# Variants of a nanobody against human ELP6

The target is human Elongator complex protein 6 (ELP6).

Target sequence: MFVELNNLLNTTPDRAEQGKLTLLCDAKTDGSFLVHHFLSFYLKANCKVCFVALIQSFSHYSIVGQKLGVSLTMARERGQLVFLEGLKSAVDVVFQAQKEPHPLQFLREANAGNLKPLFEFVREALKPVDSGEARWTYPVLLVDDLSVLLSLGMGAVAVLDFIHYCRATVCWELKGNMVVLVHDSGDAEDEENDILLNGLSHQSHLILRAEGLATGFCRDVHGQLRILWRRPSQPAVHRDQSFTYQYKIQDKSVSFFAKGMSPAVL

Starting nanobody, numbered sequentially rather than by an antibody scheme: QVQLVESGGGLVQAGGSLRLSCAASGFTFDKYVMAWFRRAPGKEREFVAAISRSGGYTSYTDSVEGRFTISRDHAKNTVSLQMNSLRPEDTAVYYCAADTSGWYRTSPDDYDYWGQGTRVTVSA

Computed backbone of the complex, before any changes:
Amino acid sequence: MFVELNNLLNTTPDRAEQGKLTLLCDAKTDGSFLVHHFLSFYLKANCKVCFVALIQSFSHYSIVGQKLGVSLTMARERGQLVFLEGLKSAVDVVFQAQKEPHPLQFLREANAGNLKPLFEFVREALKPVDSGEARWTYPVLLVDDLSVLLSLGMGAVAVLDFIHYCRATVCWELKGNMVVLVHDSGDAEDEENDILLNGLSHQSHLILRAEGLATGFCRDVHGQLRILWRRPSQPAVHRDQSFTYQYKIQDKSVSFFAKGMSPAVL
Amino acid sequence: QVQLVESGGGLVQAGGSLRLSCAASGFTFDKYVMAWFRRAPGKEREFVAAISRSGGYTSYTDSVEGRFTISRDHAKNTVSLQMNSLRPEDTAVYYCAADTSGWYRTSPDDYDYWGQGTRVTVSA
Repeated sequence: MFVELNNLLNTTPDRAEQGKLTLLCDAKTDGSFLVHHFLSFYLKANCKVCFVALIQSFSHYSIVGQKLGVSLTMARERGQLVFLEGLKSAVDVVFQAQKEPHPLQFLREANAGNLKPLFEFVREALKPVDSGEARWTYPVLLVDDLSVLLSLGMGAVAVLDFIHYCRATVCWELKGNMVVLVHDSGDAEDEENDILLNGLSHQSHLILRAEGLATGFCRDVHGQLRILWRRPSQPAVHRDQSFTYQYKIQDKSVSFFAKGMSPAVL
Repeated sequence: QVQLVESGGGLVQAGGSLRLSCAASGFTFDKYVMAWFRRAPGKEREFVAAISRSGGYTSYTDSVEGRFTISRDHAKNTVSLQMNSLRPEDTAVYYCAADTSGWYRTSPDDYDYWGQGTRVTVSA
């Protein structure tokens, strides 16, 4: 996890709020460092983690996790991390002679647009243990990334419904947390991306947006992070709070530099 | 130079209708979330409505939902607010606003560009 990001968010693994949806988004840059931050953060918080990785491999997250001080292999072996590897599982789902139920069965032509099996997988992975012993602090769902579902032909409404069911289970019922990544295409003709981004922002308590610089990549500044605090349960009289920082990504850390409330250009 | 120019304000009787328009220039219109805010006499600016970059997502403050409709026209670079069933409490200066963040926001401080405003008066 990135200590400087924790400072900006005024949080630590032992003090994190529960029952929250965090939206991660990026525009004209790679915001995946935010996914790695929250994965390592919640593993260090002793949370039960269900991670839906729709493109990248377990090996990819394990290599980065090690640099951030977590062993994904050990977390999976002890039952803390449930990892769904979408790319690897896609091969198995498509080439299986026997059409068994699968969380990713929406990859099959006959099941296109049906995310209920994926939701049931998440629900089962994060359900409370009947033994009465609390091994984990609270459940967490991470999804990297929801834009892949749009690329596979899902409608934004179907993806929003899936997230709503996950929120009702993970955040409201189980008092856990959710973190999801969506890429902002920046294209007004991409209506489904625009609907998904805005629909998720409406449901979110915290939004982190990584943006490319208007002047391009700079040696000392890699991008801009916007932090938006929302209160979706009190929309009429509440004003959202927004903060902007420039950032530089390093091998094991991210540095942040105050920009205030202005989207100033370098 | 970025400019937002509101029009369509005026005097109307309670229960009547009015359509506001905002002409945008000096930026790539399709890249912006567009919104309407209003300021009643003696009060701060408040959020009224927003429309996403594509026009596929709209949001309204509770007091106007079902009565007001926000829309945008890419060919004319305009955003409009159709106001039906107007009430005296809708009397305000209405402002058009624009922002590049990719999603709507309800705080005036979060919008980069503003028009000069157009006055709407609803008589009893």

All structures and effects described here come from computational predictions of the interface, not from measurements.

## Ser59Asn

The CDR2 mutant Ser59Asn is expected to be a much weaker binder than the starting nanobody, which remains the reference. Ser59 has no consistent contact with ELP6, yet with asparagine the complex cannot be modelled reliably. The contacts do not explain the loss.

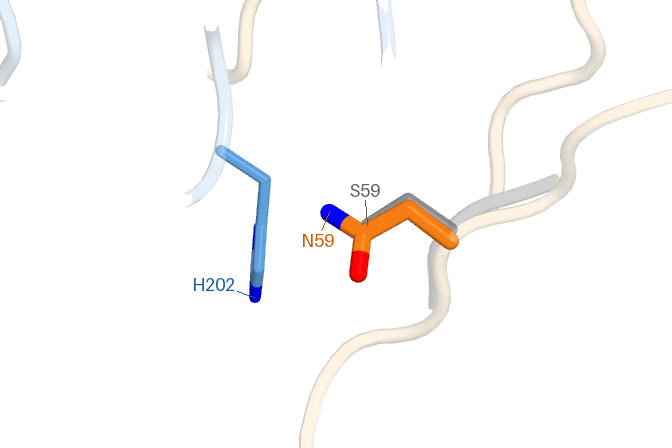
Ser59Asn is shown with target His202, with the old side chain in gray, the new one in orange and the target residue in blue. Dashes in these pictures mark polar contacts in a single prediction; the text goes by what most predictions agree on, which may be fewer bonds.

## Lys31Thr

Changing CDR1 by Lys31Thr is expected to give a weaker binder, so lysine stays. Neither side chain engages the target steadily. New contacts appear elsewhere, from framework Arg39 to target Leu266 and from framework Glu44 and Arg45 to target Arg239, but they leave the decline unexplained.

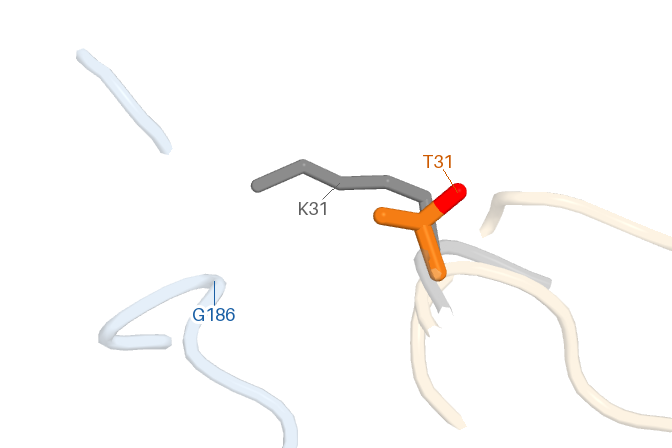
Lys31Thr is shown with target Gly186.

## Ser59His

With Ser59His, the nanobody is expected to be a stronger binder, and this mutant becomes the reference. Unlike serine, histidine just reaches target His202. Binder Tyr104 also comes to rest against target Arg230 and forms a backbone hydrogen bond with it, so some of the benefit may be indirect.

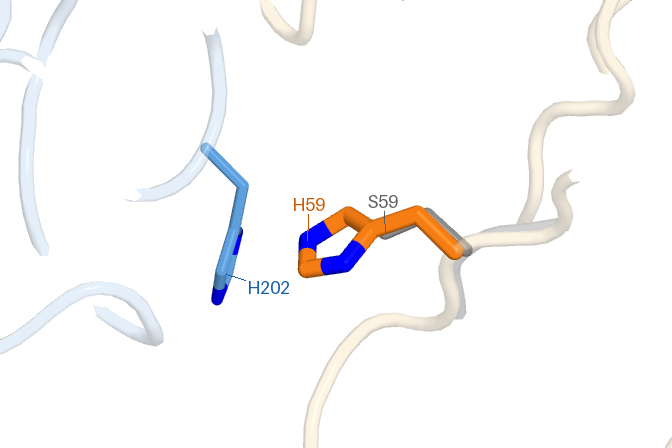
Ser59His is shown with target His202.

## Gly56Arg and Arg105Ile

Combining Gly56Arg in CDR2 with Arg105Ile in CDR3 is expected to produce a far weaker binder, and neither change is kept. In the reference, Gly56 grazes target Glu191, Asp194 and Ile195, while binder Arg105 sits near the similarly charged target Arg226. The mutant has no dependable placement on ELP6. Arginine may be too bulky at position 56, but either change could be responsible.

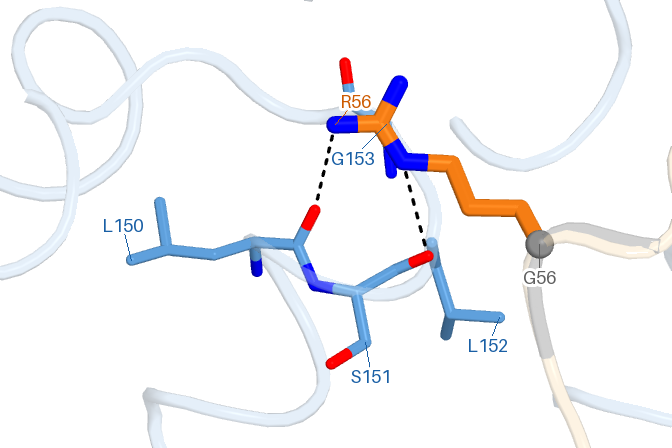
Gly56Arg is shown with target Leu150, Ser151, Leu152 and Gly153, with the old binder superimposed on the new pose.

## Lys31Arg and Arg105Met

The mutant carrying Lys31Arg and Arg105Met is expected to be a slightly stronger binder, and both changes enter the reference. Binder position 31 lies near target Lys28 before and after, so those positive charges remain neighbors.

Met105 removes a positive charge beside target Arg226 and lightly contacts that residue along with target Leu228, Arg230 and Asp240. Binder Asp99 also gains a salt bridge to target Arg226. Relief of repulsion is a plausible explanation, although neither change is tested alone.

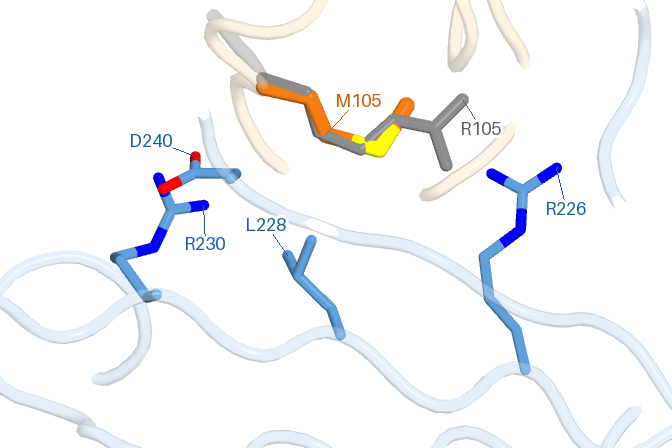
Arg105Met is shown with target Arg226, Leu228, Arg230 and Asp240.

## Tyr57Gln

Tyr57Gln, in CDR2, is expected to make the nanobody a much weaker binder and is set aside. The tyrosine lies against Asn198 and Gly199 in a target helix, whereas glutamine leaves the arrangement of the complex uncertain. Because glycine exposes the helix backbone, a broad ring probably covers this surface better than a flexible amide can.

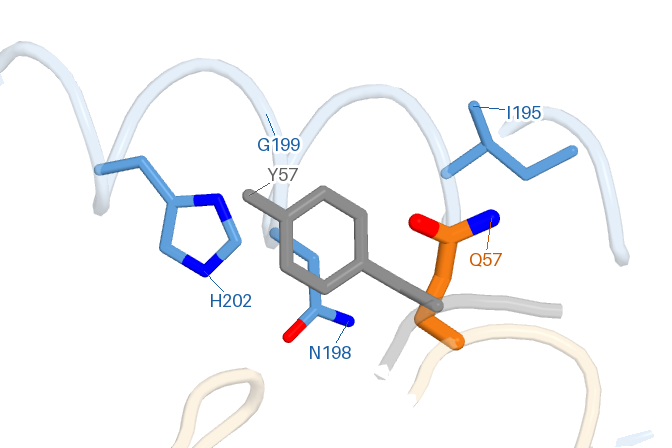
Tyr57Gln is shown with target Ile195, Asn198, Gly199 and His202.

## Trp103Tyr

The CDR3 mutant Trp103Tyr is expected to be a stronger binder and takes over as the reference. Tryptophan nestles against target Cys25, Asn198, Ser201, Ile207, Arg209 and Leu228. Tyrosine retains most of this packing, giving up target Cys25 and Asn198 while gaining Leu197. The smaller aromatic side chain may fit more comfortably between the target's helix and strands.

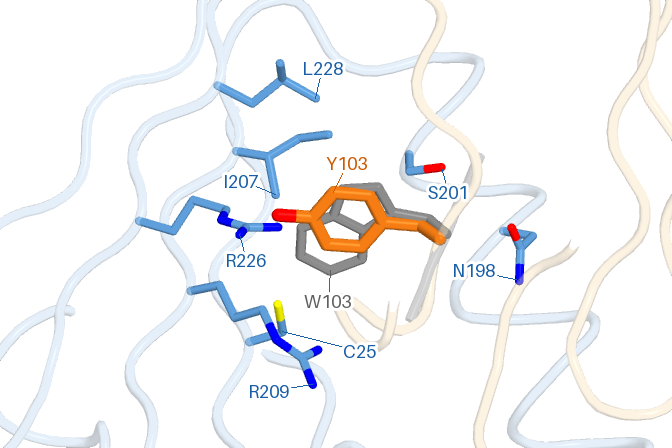
Trp103Tyr is shown with target Cys25, Asn198, Ser201, Ile207, Arg209, Arg226 and Leu228.

## Asp30Gln

A much weaker binder is expected from Asp30Gln in CDR1, so the reference stands. Aspartate only brushes target Ala188, yet the glutamine mutant cannot be placed on the target with confidence. So light a contact does not account for so large an effect.

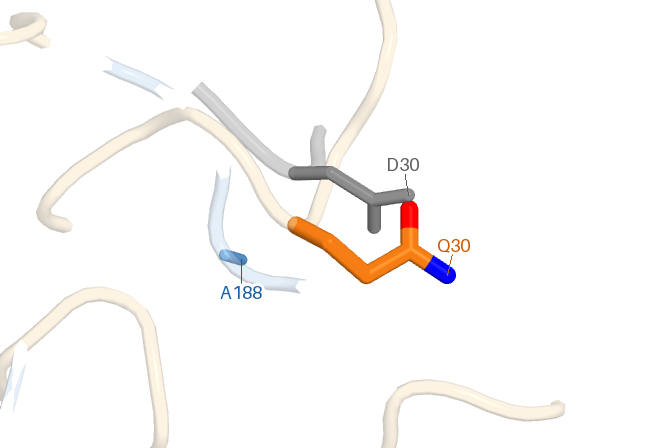
Asp30Gln is shown with target Ala188.

## Asp30Met

The Asp30Met mutant is expected to bind about as well as the reference and is not carried forward. Methionine makes fuller contact with target Ala188 than aspartate does, as suits a nonpolar side chain beside a methyl group. Binder Ser101 also meets target Arg226, and binder Thr106 hydrogen-bonds to the backbone of target Asp240. These additions bring no clear predicted benefit.

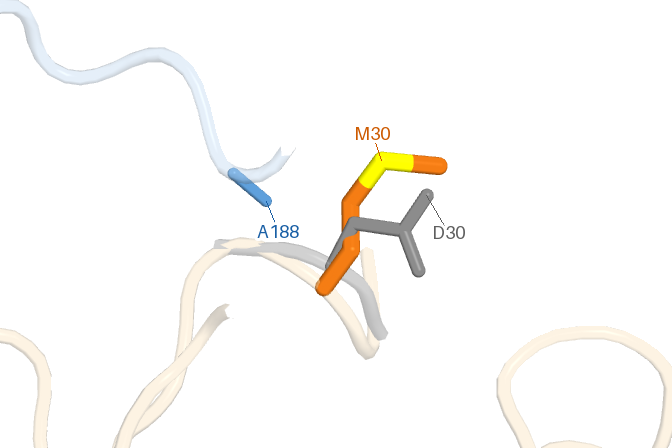
Asp30Met is shown with target Ala188.

## Gly56His

Gly56His is expected to yield a weaker binder, and glycine is retained. Where glycine skims the target helix, histidine hydrogen-bonds to target Glu191 and presses against both it and Ile195. Binder Arg53 and Tyr57 gain contacts too.

However, binder Ser54 loses its packing with target Glu191, and binder Ser101 loses its backbone hydrogen bond to target Arg209. Making room for a side chain here may disturb interactions worth more than those it adds.

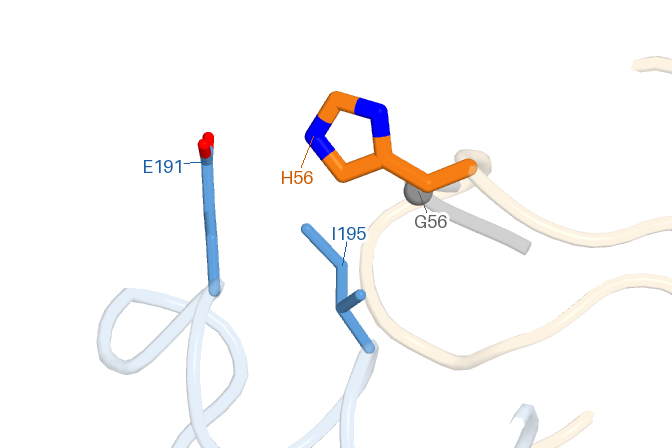
Gly56His is shown with target Glu191 and Ile195.

## Asp30Arg

With Asp30Arg, the nanobody is expected to be a stronger binder, and the change joins the reference. Arginine turns the glancing contact with target Ala188 into firmer packing, while binder Thr106 settles against target Asp240 and hydrogen-bonds to its backbone.

Methionine makes similar contacts without benefit, and glutamine also removes the negative charge yet fares badly. The positive charge may therefore matter, perhaps by complementing the acidic stretch around target Ala188, although no salt bridge from Arg30 is modelled.

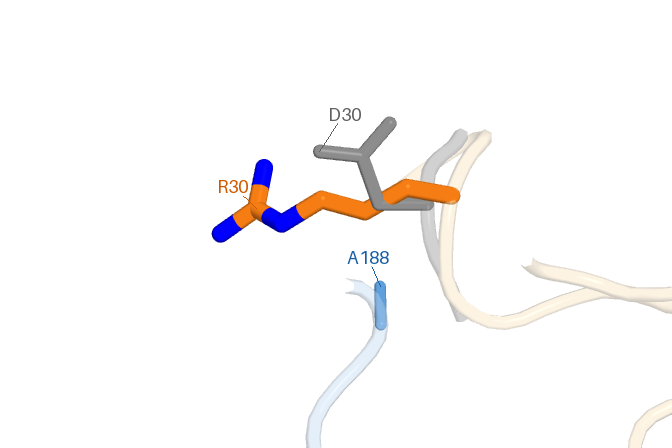
Asp30Arg is shown with target Ala188.

## Ser54Arg

The CDR2 mutant Ser54Arg is expected to be a far weaker binder and is dropped. Serine fits against target Glu191 and Asp194, with both side-chain and backbone hydrogen bonds to the latter. Arginine keeps the packing and forms a salt bridge with target Glu191, but those hydrogen bonds disappear and the nanobody shifts.

Although binder Arg31 and Tyr57 gain contacts, binder Arg30, Glu44 and Ser52 lose their interactions with target Ala188, Arg239 and Asp194, respectively. The new charge pair apparently cannot replace serine's close polar fit.

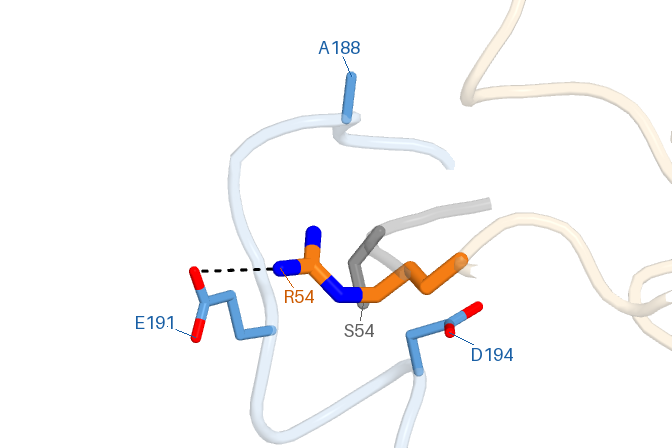
Ser54Arg is shown with target Ala188, Glu191 and Asp194.

## Asp110Thr

Asp110Thr, in CDR3, is expected to give a much weaker binder, leaving the reference unchanged. The aspartate's hydrogen bond to target Ser242 gives way to threonine packing against target Leu228. Framework Glu44 and Arg45 pick up contacts at the target's C-terminus, while binder Arg30 and Ser54 lose their packing with target Ala188 and Glu191. These distant effects suggest that Asp110 helps orient the whole nanobody.

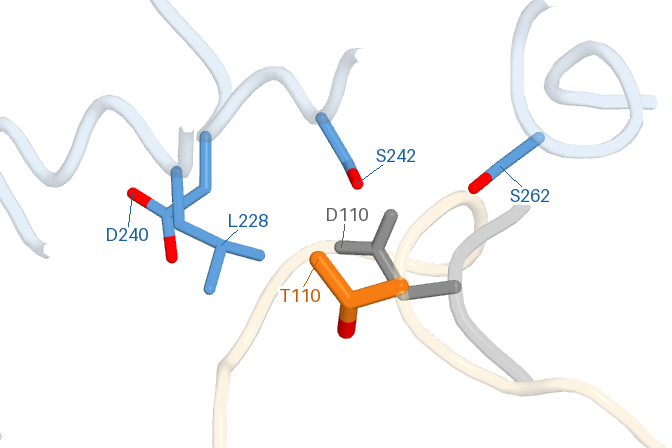
Asp110Thr is shown with target Leu228, Asp240, Ser242 and Ser262.

## Ser54Met

The Ser54Met mutant is expected to be a far weaker binder, so serine stays. No reliable model of the complex emerges. Methionine is long and cannot reproduce the hydroxyl's hydrogen bond to target Asp194. Together with Ser54Arg, this suggests that the position needs a small polar residue.

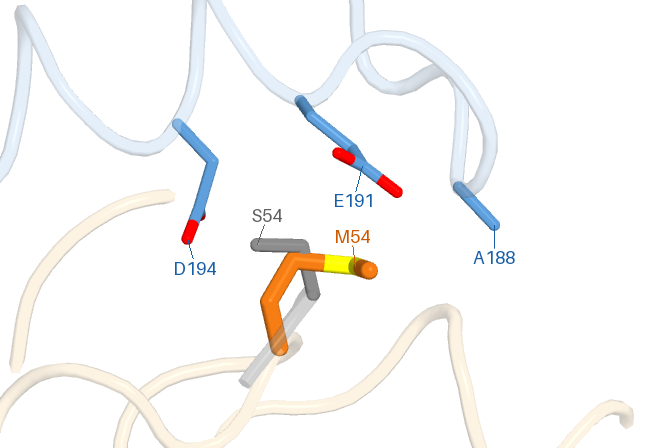
Ser54Met is shown with target Ala188, Glu191 and Asp194.

## Asp30Arg, Lys31Arg, Ser59His, Trp103Tyr and Arg105Met together

The best design in the series carries these five changes and is expected to be a much stronger binder than the starting nanobody. Its interface is predicted with confidence.

Final sequence: QVQLVESGGGLVQAGGSLRLSCAASGFTFRRYVMAWFRRAPGKEREFVAAISRSGGYTHYTDSVEGRFTISRDHAKNTVSLQMNSLRPEDTAVYYCAADTSGYYMTSPDDYDYWGQGTRVTVSA

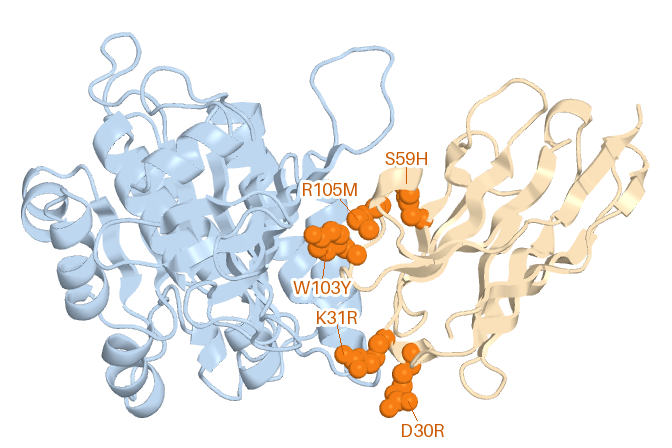
The whole final complex is shown with the target in pale blue, the binder in pale orange and the side chains that differ from the start as orange spheres.

## What the predictions favor against ELP6

In CDR2, the predictions favor a close polar fit around target Asp194. Binder Ser52 and Ser54 hydrogen-bond to it, and Arg53 forms salt bridges with it and with target Asp184. Glycine is preferred at binder position 56, an aromatic ring at 57 to cover the target helix, and histidine at 59.

In CDR3, tyrosine is favored over tryptophan at position 103, between the target's helix and strands. Binder Ser101, Gly102 and Tyr104 surround it with backbone hydrogen bonds, and Tyr104 also engages target His202, although these positions are not varied. Binder Asp99 pairs with target Arg226, Thr106 with target Asp240, and Asp110 with target Ser242. Neutral methionine appears to suit position 105, with the caveat that its slight advantage is seen only alongside Lys31Arg. In CDR1, arginine is the best residue tried at position 30.

The predictions disfavor long side chains at binder position 54, added bulk at 56, and loss of the ring at 57 or the carboxylate at 110. Gln30, Thr31 and Asn59 also fare poorly, for less evident reasons. Extra local contacts tend not to help when they come at the cost of established hydrogen bonds.